A binder to this site has to cover a small nonpolar patch on a helix while accommodating the acidic and basic side chains around it, which are costly to take out of water without a polar partner. The target is a LexA repressor DNA-binding domain-containing protein from Chloroflexota, and the binder is a nanobody.

Target sequence: MSYISEMKPETARVLAYLREYVKARNGMAPALNEVSKACYMSINQVRIHLEILEARGFLRREPRRARAIWLIDDADD

Starting nanobody: QVQLQESGGGLVQAGGSLRLSCKASGIIFSDFSVTWYRQAPGKERELVALISPLDVIDTVDSVKGRFTISRDNVQNTVYLEMNNLKPEDTAVYYCNALRRGYRRKYWGQGTQVTVSS

The predicted pose of the binder on its target:
């Protein structure tokens, strides 16, 4: 069971952008600089939110590869 | 085989402190995100704090400033230090581990924390 409870607004904004971007581009994830610009965050802040989202189980990623983010669906989403 | 064992729970008076431990065997915690959840009777399980493999920490606002999550990779253990405990913190506390890049979550059996007024 996945919880979305009590997610900080900045983290939720990154997740929402990732979902919209991937849907619009047939599964391709954004580069970090695209997230940075769209969410009004530094690239370092984007990395922090991606870590949190990964830790909460909303995505998988490979930090060494560009665009290597895969969104996770579960029974609650 | 993977096992997570919580310990350190108990009965404490309001204003008191406890340190919970989540010790792992069968996995190496340094590759894992570790999350503490709690569940009070009749309530849904809720996230309390998490620590990523890169030591990024997220703590929910209701316990921020009172609870601190930390990791000791040498002892393969994650801690939740709980200070200024309140009766509303009474719950069973569970640790959860998620390896980076994987979907499988591992759960402990939980430890009871009871805060009396």
């Amino acid at each position: 069971m996945s919880y979305i409870s009590e997610m900080k607004p900045e983290t939720a904004r990154v997740l929402a952008y990732l979902r919209e971007y991937v849907k619009a581009r047939n599964g391709m994830a954004p580069a970090l600089n695209e997230v940075s610009k769209a969410c009004y965050m530094s690239i370092n802040q984007v990395r922090i939110h991606l870590e949190i989202l990964e830790a909460r189980g909303f995505l998988r990623r490979e930090p060494r590869r560009a665009r290597a983010i895969w969104l996770i669906d579960d029974a609650d989403d | 085989q993977v096992q997570l064992q919580e310990s350190g729970g108990g009965l404490v008076q309001a204003g008191g402190s406890l340190r919970l431990s989540c010790k792992a065997s069968g996995i190496i915690f340094s590759d894992f995100s570790v999350t503490w959840y709690r569940q009070a009777p009749g309530k849904e399980r809720e996230l309390v704090a998490l620590i990523s493999p890169l030591d990024v920490i997220d703590t929910v606002d209701s316990v921020k400033g009172r609870f601190t999550i930390s990791r000791d990779n040498v002892q393969n253990t994650v801690y939740l230090e709980m200070n200024n405990l309140k009766p509303e913190d009474t719950a069973v506390y569970y640790c959860n581990a998620l390896r980076r890049g994987y979907r499988r979550k591992y759960w402990g059996q939980g430890t009871q924390v009871t805060v009396s007024s």

All structures are computed, and each outcome comes from comparing predicted interfaces rather than from measurement. Numbering runs sequentially along each chain, and residues are the binder's unless marked as the target's. The parent is the best design so far.

## Variant 1

Two CDR2 substitutions come first: leucine 50 to phenylalanine and serine 52 to phenylalanine. Leu50 rests on target Ala55 and Arg56, and Ser52 hydrogen-bonds to target Glu51. Predicted affinity decreases sharply, and no reliable complex emerges. The rings may crowd the helix, and phenylalanine cannot replace the hydrogen bond.

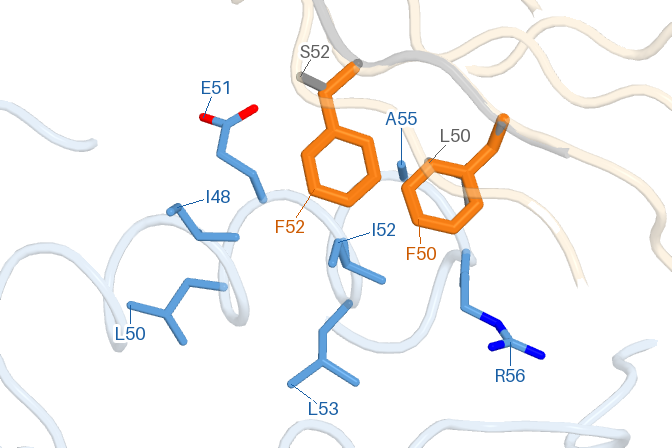
Phenylalanines 50 and 52 overlaid on the parent's pose near target Glu51, Ala55 and Arg56, with old side chains gray, new ones orange and target residues blue. Here and below, any dashes link polar atoms that lie close in one sampled model; the description keeps to bonds found in a majority of the models.

## Variant 2

In CDR3, arginine 103 changes to isoleucine and lysine 105 to arginine. Arg103 touches target Ile72 near the like-charged target Arg60, while Lys105 grazes target Arg56. Predicted affinity is essentially unchanged, so the parent stays. Ile103 keeps the nonpolar contact, and Arg105 hydrogen-bonds to the backbone of target Ala55 and Arg56. Leu50 loses contact with the latter, possibly offsetting that gain.

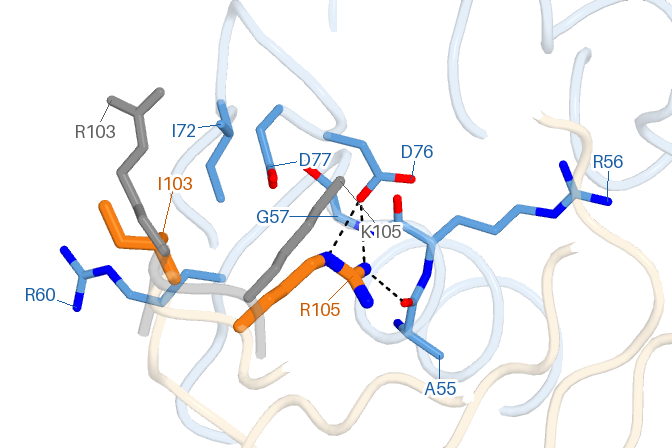
Substitutions to Ile103 and Arg105, with target Ala55, Arg56, Arg60 and Ile72.

## Variant 3

In CDR1, serine 33 changes to tyrosine and threonine 35 to valine. Both originally touch target Ala55, Thr35 only faintly. Predicted affinity holds about level, and neither is kept. Tyr33 hydrogen-bonds to target Glu54, but Arg100 loses its salt bridge there, suggesting a mere exchange of partners.

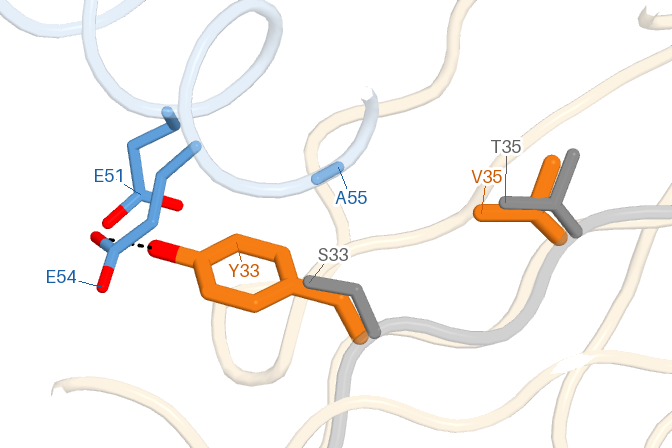
Substitutions to Tyr33 and Val35, with target Glu51, Glu54 and Ala55.

## Variant 4

Serine 52 to threonine alters the hydrogen-bond partner of target Glu51, and lysine 105 to arginine alters the faint contact with target Arg56. Predicted affinity increases, making this the parent. Thr52 keeps the hydrogen bond, Arg105 bonds to the backbone of target Ala55, and Val56 and Leu98 gain contacts with target Ile48 and Ala55, respectively. Closer packing may explain the gain, though neither substitution is tested alone.

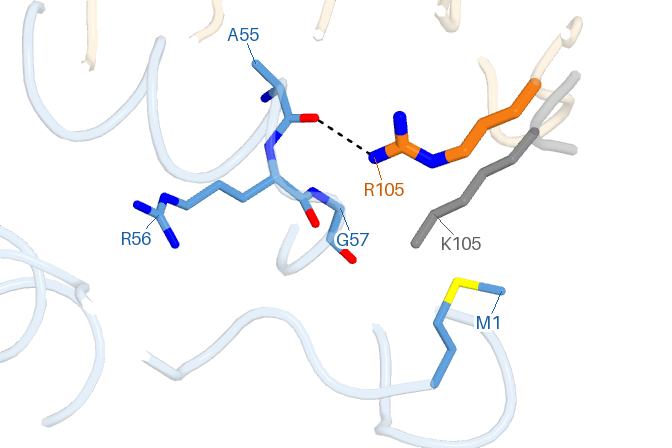
Lysine 105 to arginine, with target Ala55, Arg56 and Gly57.

## Variant 5

This variant combines threonine 52 to serine, leucine 54 to arginine and arginine 103 to isoleucine. Thr52 and Leu54 contact target Glu51; Arg103 touches target Arg60 and Ile72 and pairs with target Asp76. Predicted affinity decreases. Arg54 gains a salt bridge to target Glu51, but Ser52 keeps only its hydrogen bond and Ile103 touches only target Ile72. The losses apparently outweigh the new bridge.

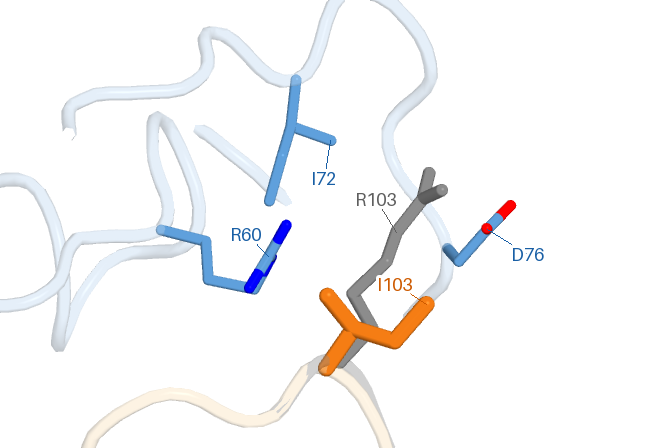
Arginine 103 to isoleucine, with target Arg60, Ile72 and Asp76.

## Variant 6

Leucine 50 to methionine accompanies tyrosine 102 to tryptophan. Leu50 lies against target Ala55, while Tyr102 brushes target Arg60. The result is a large decrease in predicted affinity, with no dependable pose. Flexible methionine may fit the helix less well, or tryptophan may disturb CDR3.

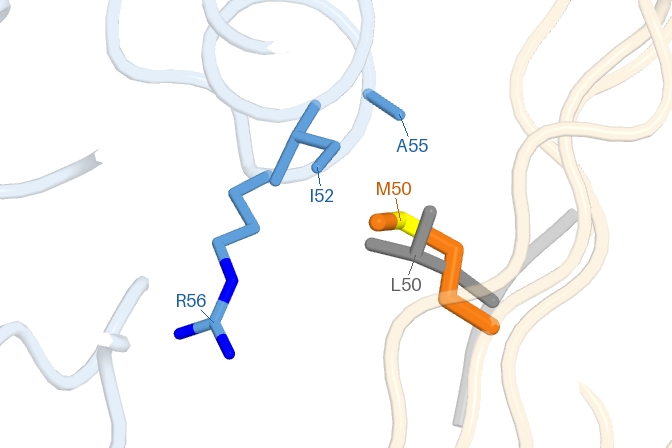
Leucine 50 to methionine, with target Ile52, Ala55 and Arg56.

## Variant 7

Here proline 53 changes to lysine and arginine 105 to aspartate. Pro53 scarcely reaches target Glu51, and Arg105 bonds to the backbone of target Ala55. Predicted affinity decreases steeply, leaving the binder's placement uncertain. Aspartate cannot donate that hydrogen bond, and removing proline may loosen CDR2.

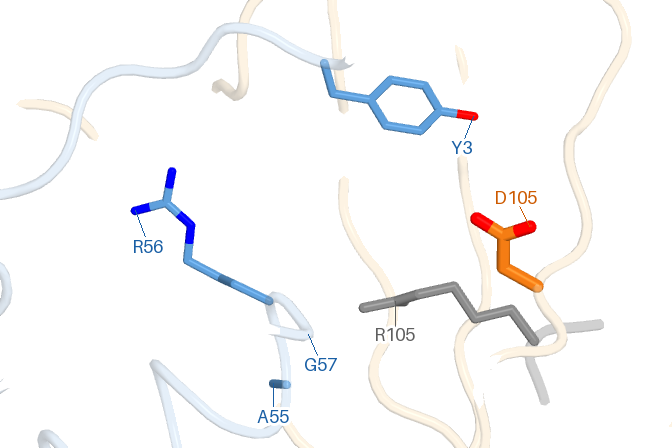
Arginine 105 to aspartate, with target Ala55, Arg56 and Gly57.

## Variant 8

Leucine 50 to tryptophan and threonine 52 to arginine replace residues contacting target Ala55 and Glu51, respectively. Predicted affinity decreases greatly, and no convincing pose remains. Although arginine could complement glutamate, these positions probably lack room for two large side chains.

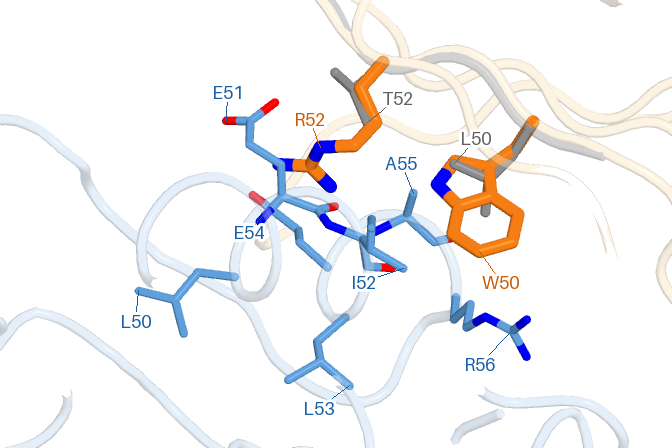
Substitutions to Trp50 and Arg52 on the parent's pose, with target Glu51, Ala55 and Arg56.

## Variant 9

Leucine 54 to arginine is paired with tyrosine 102 to threonine. Leu54 leans on target Glu51, and Tyr102 skims target Arg60. An increase in predicted affinity makes this the parent. Arg54 lies against target Glu51, while Thr102 remains peripheral. The contacts do not explain the gain, although positive charge near a glutamate is plausibly helpful.

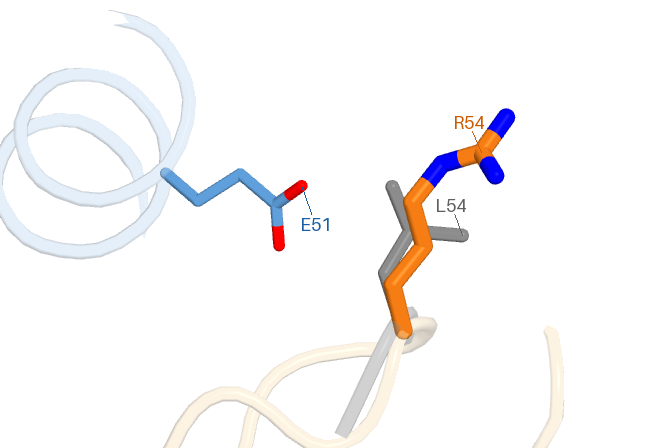
Leucine 54 to arginine, with target Glu51.

## Variant 10

The substitutions are threonine 35 to lysine, aspartate 55 to glycine and arginine 103 to tyrosine. Thr35 grazes target Ala55, Asp55 has no consistent partner, and Arg103 touches target Ile72. Predicted affinity increases, and all three are carried forward.

In a shifted pose, Lys35 hydrogen-bonds to the backbone of target Ala55, which Arg105 releases. Tyr103 lies against target Glu54 and Arg60, hydrogen-bonding to that glutamate and to the backbone of target Arg61. A ring tipped with a hydroxyl seems well suited to this junction of helix and strand, but the credit cannot be divided among the substitutions.

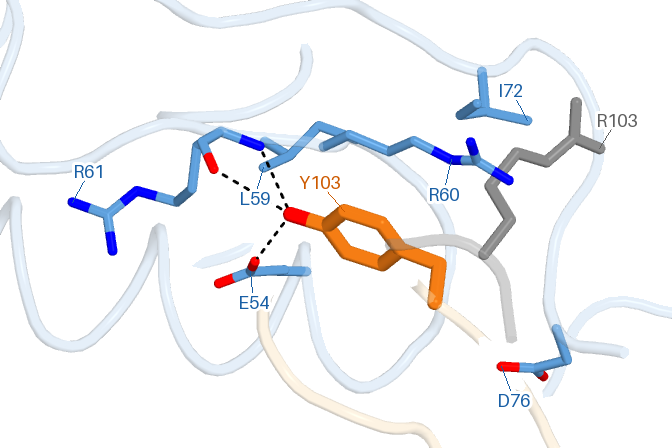
Arginine 103 to tyrosine, with target Glu54, Arg60 and Arg61.

## Variant 11

Arginine 54 to leucine and tyrosine 103 to arginine restore two starting residues. Arg54 now forms a salt bridge with target Glu51, and Tyr103 spans target Glu54, Arg60 and Arg61. Together, the reversions decrease predicted affinity. Leu54 retains only packing, and Arg103 returns to target Ile72, so lost polar interactions are the likely cause.

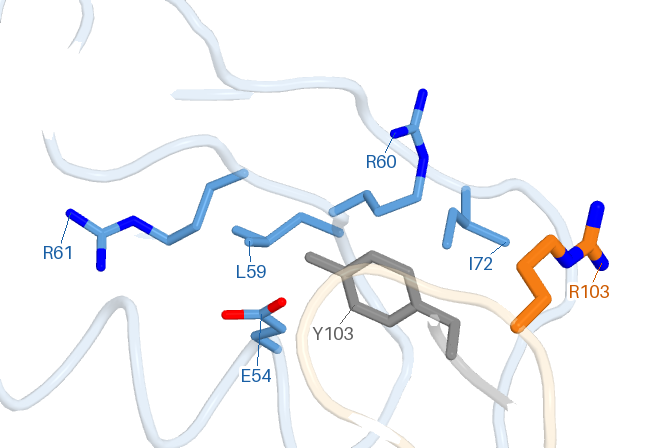
Tyrosine 103 to arginine, with target Glu54, Arg60, Arg61 and Ile72.

## Variant 12

Valine 56 to aspartate comes with tyrosine 103 to phenylalanine. Val56 covers target Ile52, and Tyr103 hydrogen-bonds to target Glu54 and Arg61. Predicted affinity decreases severely, without a trustworthy pose. Either placing a charge against isoleucine or deleting the tyrosine hydroxyl could be responsible.

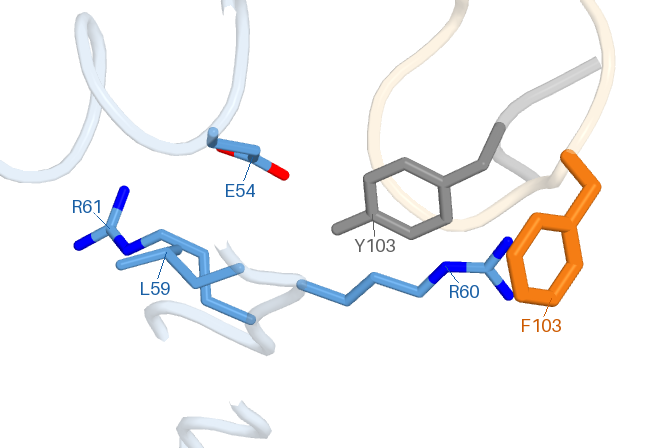
Tyrosine 103 to phenylalanine on the parent's pose, with target Glu54, Arg60 and Arg61.

## Variant 13

Next are aspartate 58 to asparagine and tyrosine 103 to arginine. Asp58 pairs with target Lys8 and touches target Ile52, while Tyr103 links target Glu54 and Arg61. Predicted affinity decreases. Neutral Asn58 keeps the packing but loses the salt bridge. Arg103 touches target Ile72 and pairs with target Asp74, which seems insufficient compensation.

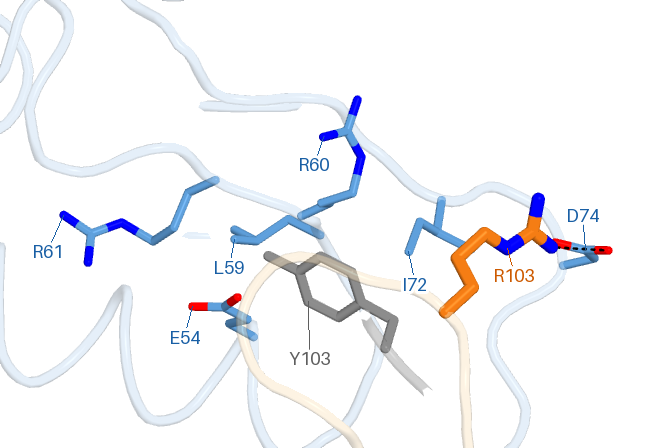
Tyrosine 103 to arginine, with target Glu54, Arg61, Ile72 and Asp74.

## Variant 14

This variant takes arginine 54 to glutamate and threonine 59 to arginine. Arg54 pairs with target Glu51, and Thr59 makes a backbone hydrogen bond to target Lys8. A large decrease in predicted affinity follows, and the complex is poorly defined. Repulsion between the glutamates is plausible, though Arg59 may also contribute.

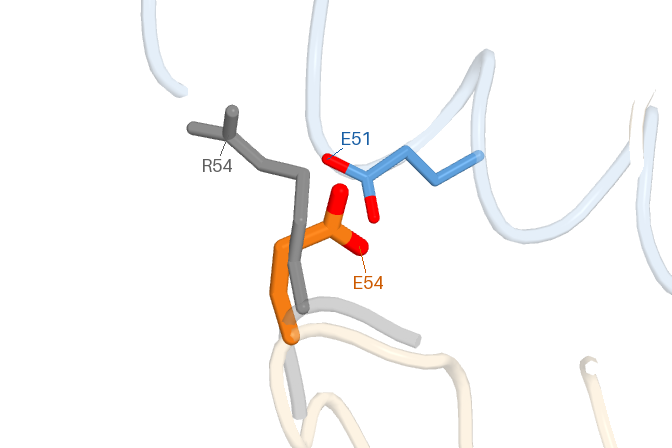
Arginine 54 to glutamate on the parent's pose, with target Glu51.

## Variant 15

Lysine 35 to methionine joins aspartate 58 to glutamine and threonine 59 to glutamine. Lys35 bonds to the backbone of target Ala55, and the other two engage target Lys8. Predicted affinity decreases sharply. Met35 touches target Ala55 without bonding, Gln58 trades the salt bridge for a hydrogen bond to target Arg56, and Gln59 preserves the backbone bond. These neutral side chains probably replace the charged anchors poorly.

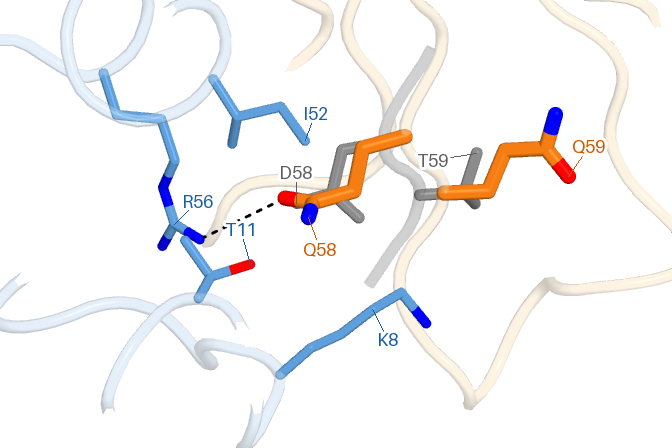
Substitutions to Gln58 and Gln59, with target Lys8, Ile52 and Arg56.

## Variant 16

The substitutions are leucine 50 to phenylalanine, threonine 52 to valine and leucine 98 to threonine. Both leucines rest on target Ala55, and Thr52 bonds to target Glu51. Predicted affinity decreases greatly, with no reliable placement. Valine has threonine's shape but lacks its hydroxyl, and the other changes may spoil the fit around the alanine.

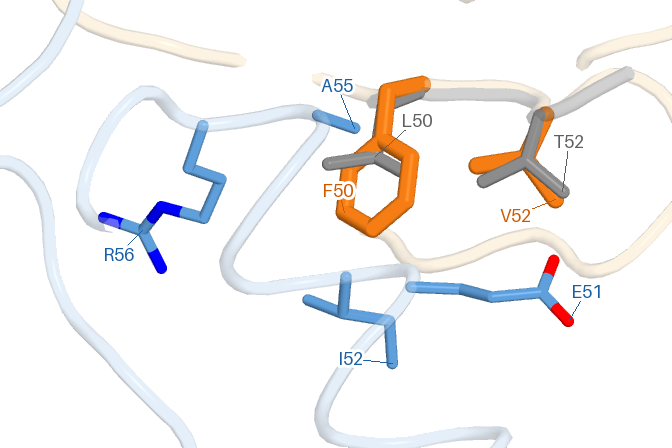
Substitutions to Phe50 and Val52 on the parent's pose, with target Glu51, Ala55 and Arg56.

## Variant 17

Serine 33 changes to arginine, threonine 59 to arginine and leucine 98 to glutamate. Ser33 and Leu98 touch target Ala55, while Thr59 bonds to target Lys8. The decrease in predicted affinity is large. The pose shifts, and although Arg33 gains a salt bridge to target Glu54, Arg59 loses the backbone bond and Glu98 hardly reaches the helix. A carboxylate probably suits the target's alanine and adjacent glutamate poorly.

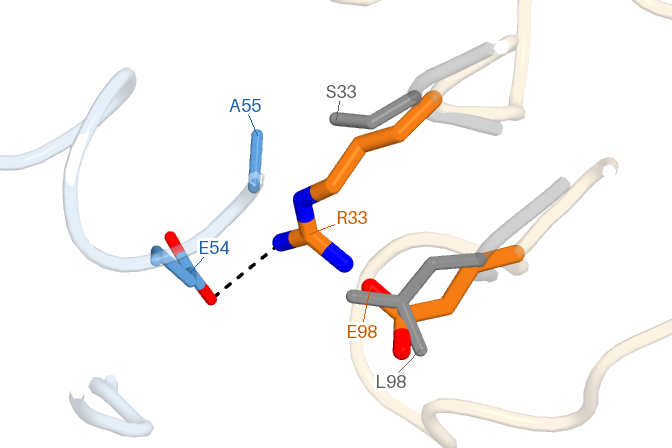
Substitutions to Arg33 and Glu98, with target Glu54 and Ala55.

## What the predictions favor

Variant 10 is the best design overall, with predicted affinity far above the start. It carries Thr52 and Arg105 from variant 4, Arg54 and Thr102 from variant 9, and its own Lys35, Gly55 and Tyr103.

Final nanobody: QVQLQESGGGLVQAGGSLRLSCKASGIIFSDFSVKWYRQAPGKERELVALITPRGVIDTVDSVKGRFTISRDNVQNTVYLEMNNLKPEDTAVYYCNALRRGTYRRYWGQGTQVTVSS

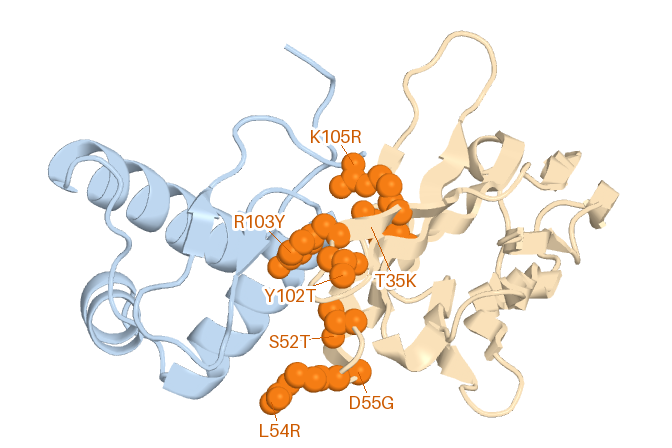
The final complex, with the target pale blue, the binder pale orange and substituted side chains as orange spheres.

Because every variant combines substitutions, preferences at single positions remain inferences. At the center, the predictions favor modest aliphatic side chains: Leu50 and Leu98 on target Ala55, and Val56 on target Ile52. Around them they favor matched polar partners: a small hydroxyl-bearing residue at 52 and arginine at 54 for target Glu51, aspartate at 58 for target Lys8, lysine at 35 for the backbone of target Ala55, and tyrosine at 103 for target Glu54 and the neighboring strand. They disfavor combinations that add bulk at 50 and 52, put acids at 54, 56 or 98, place arginine at 59, or remove the hydroxyls and charges that anchor the rim.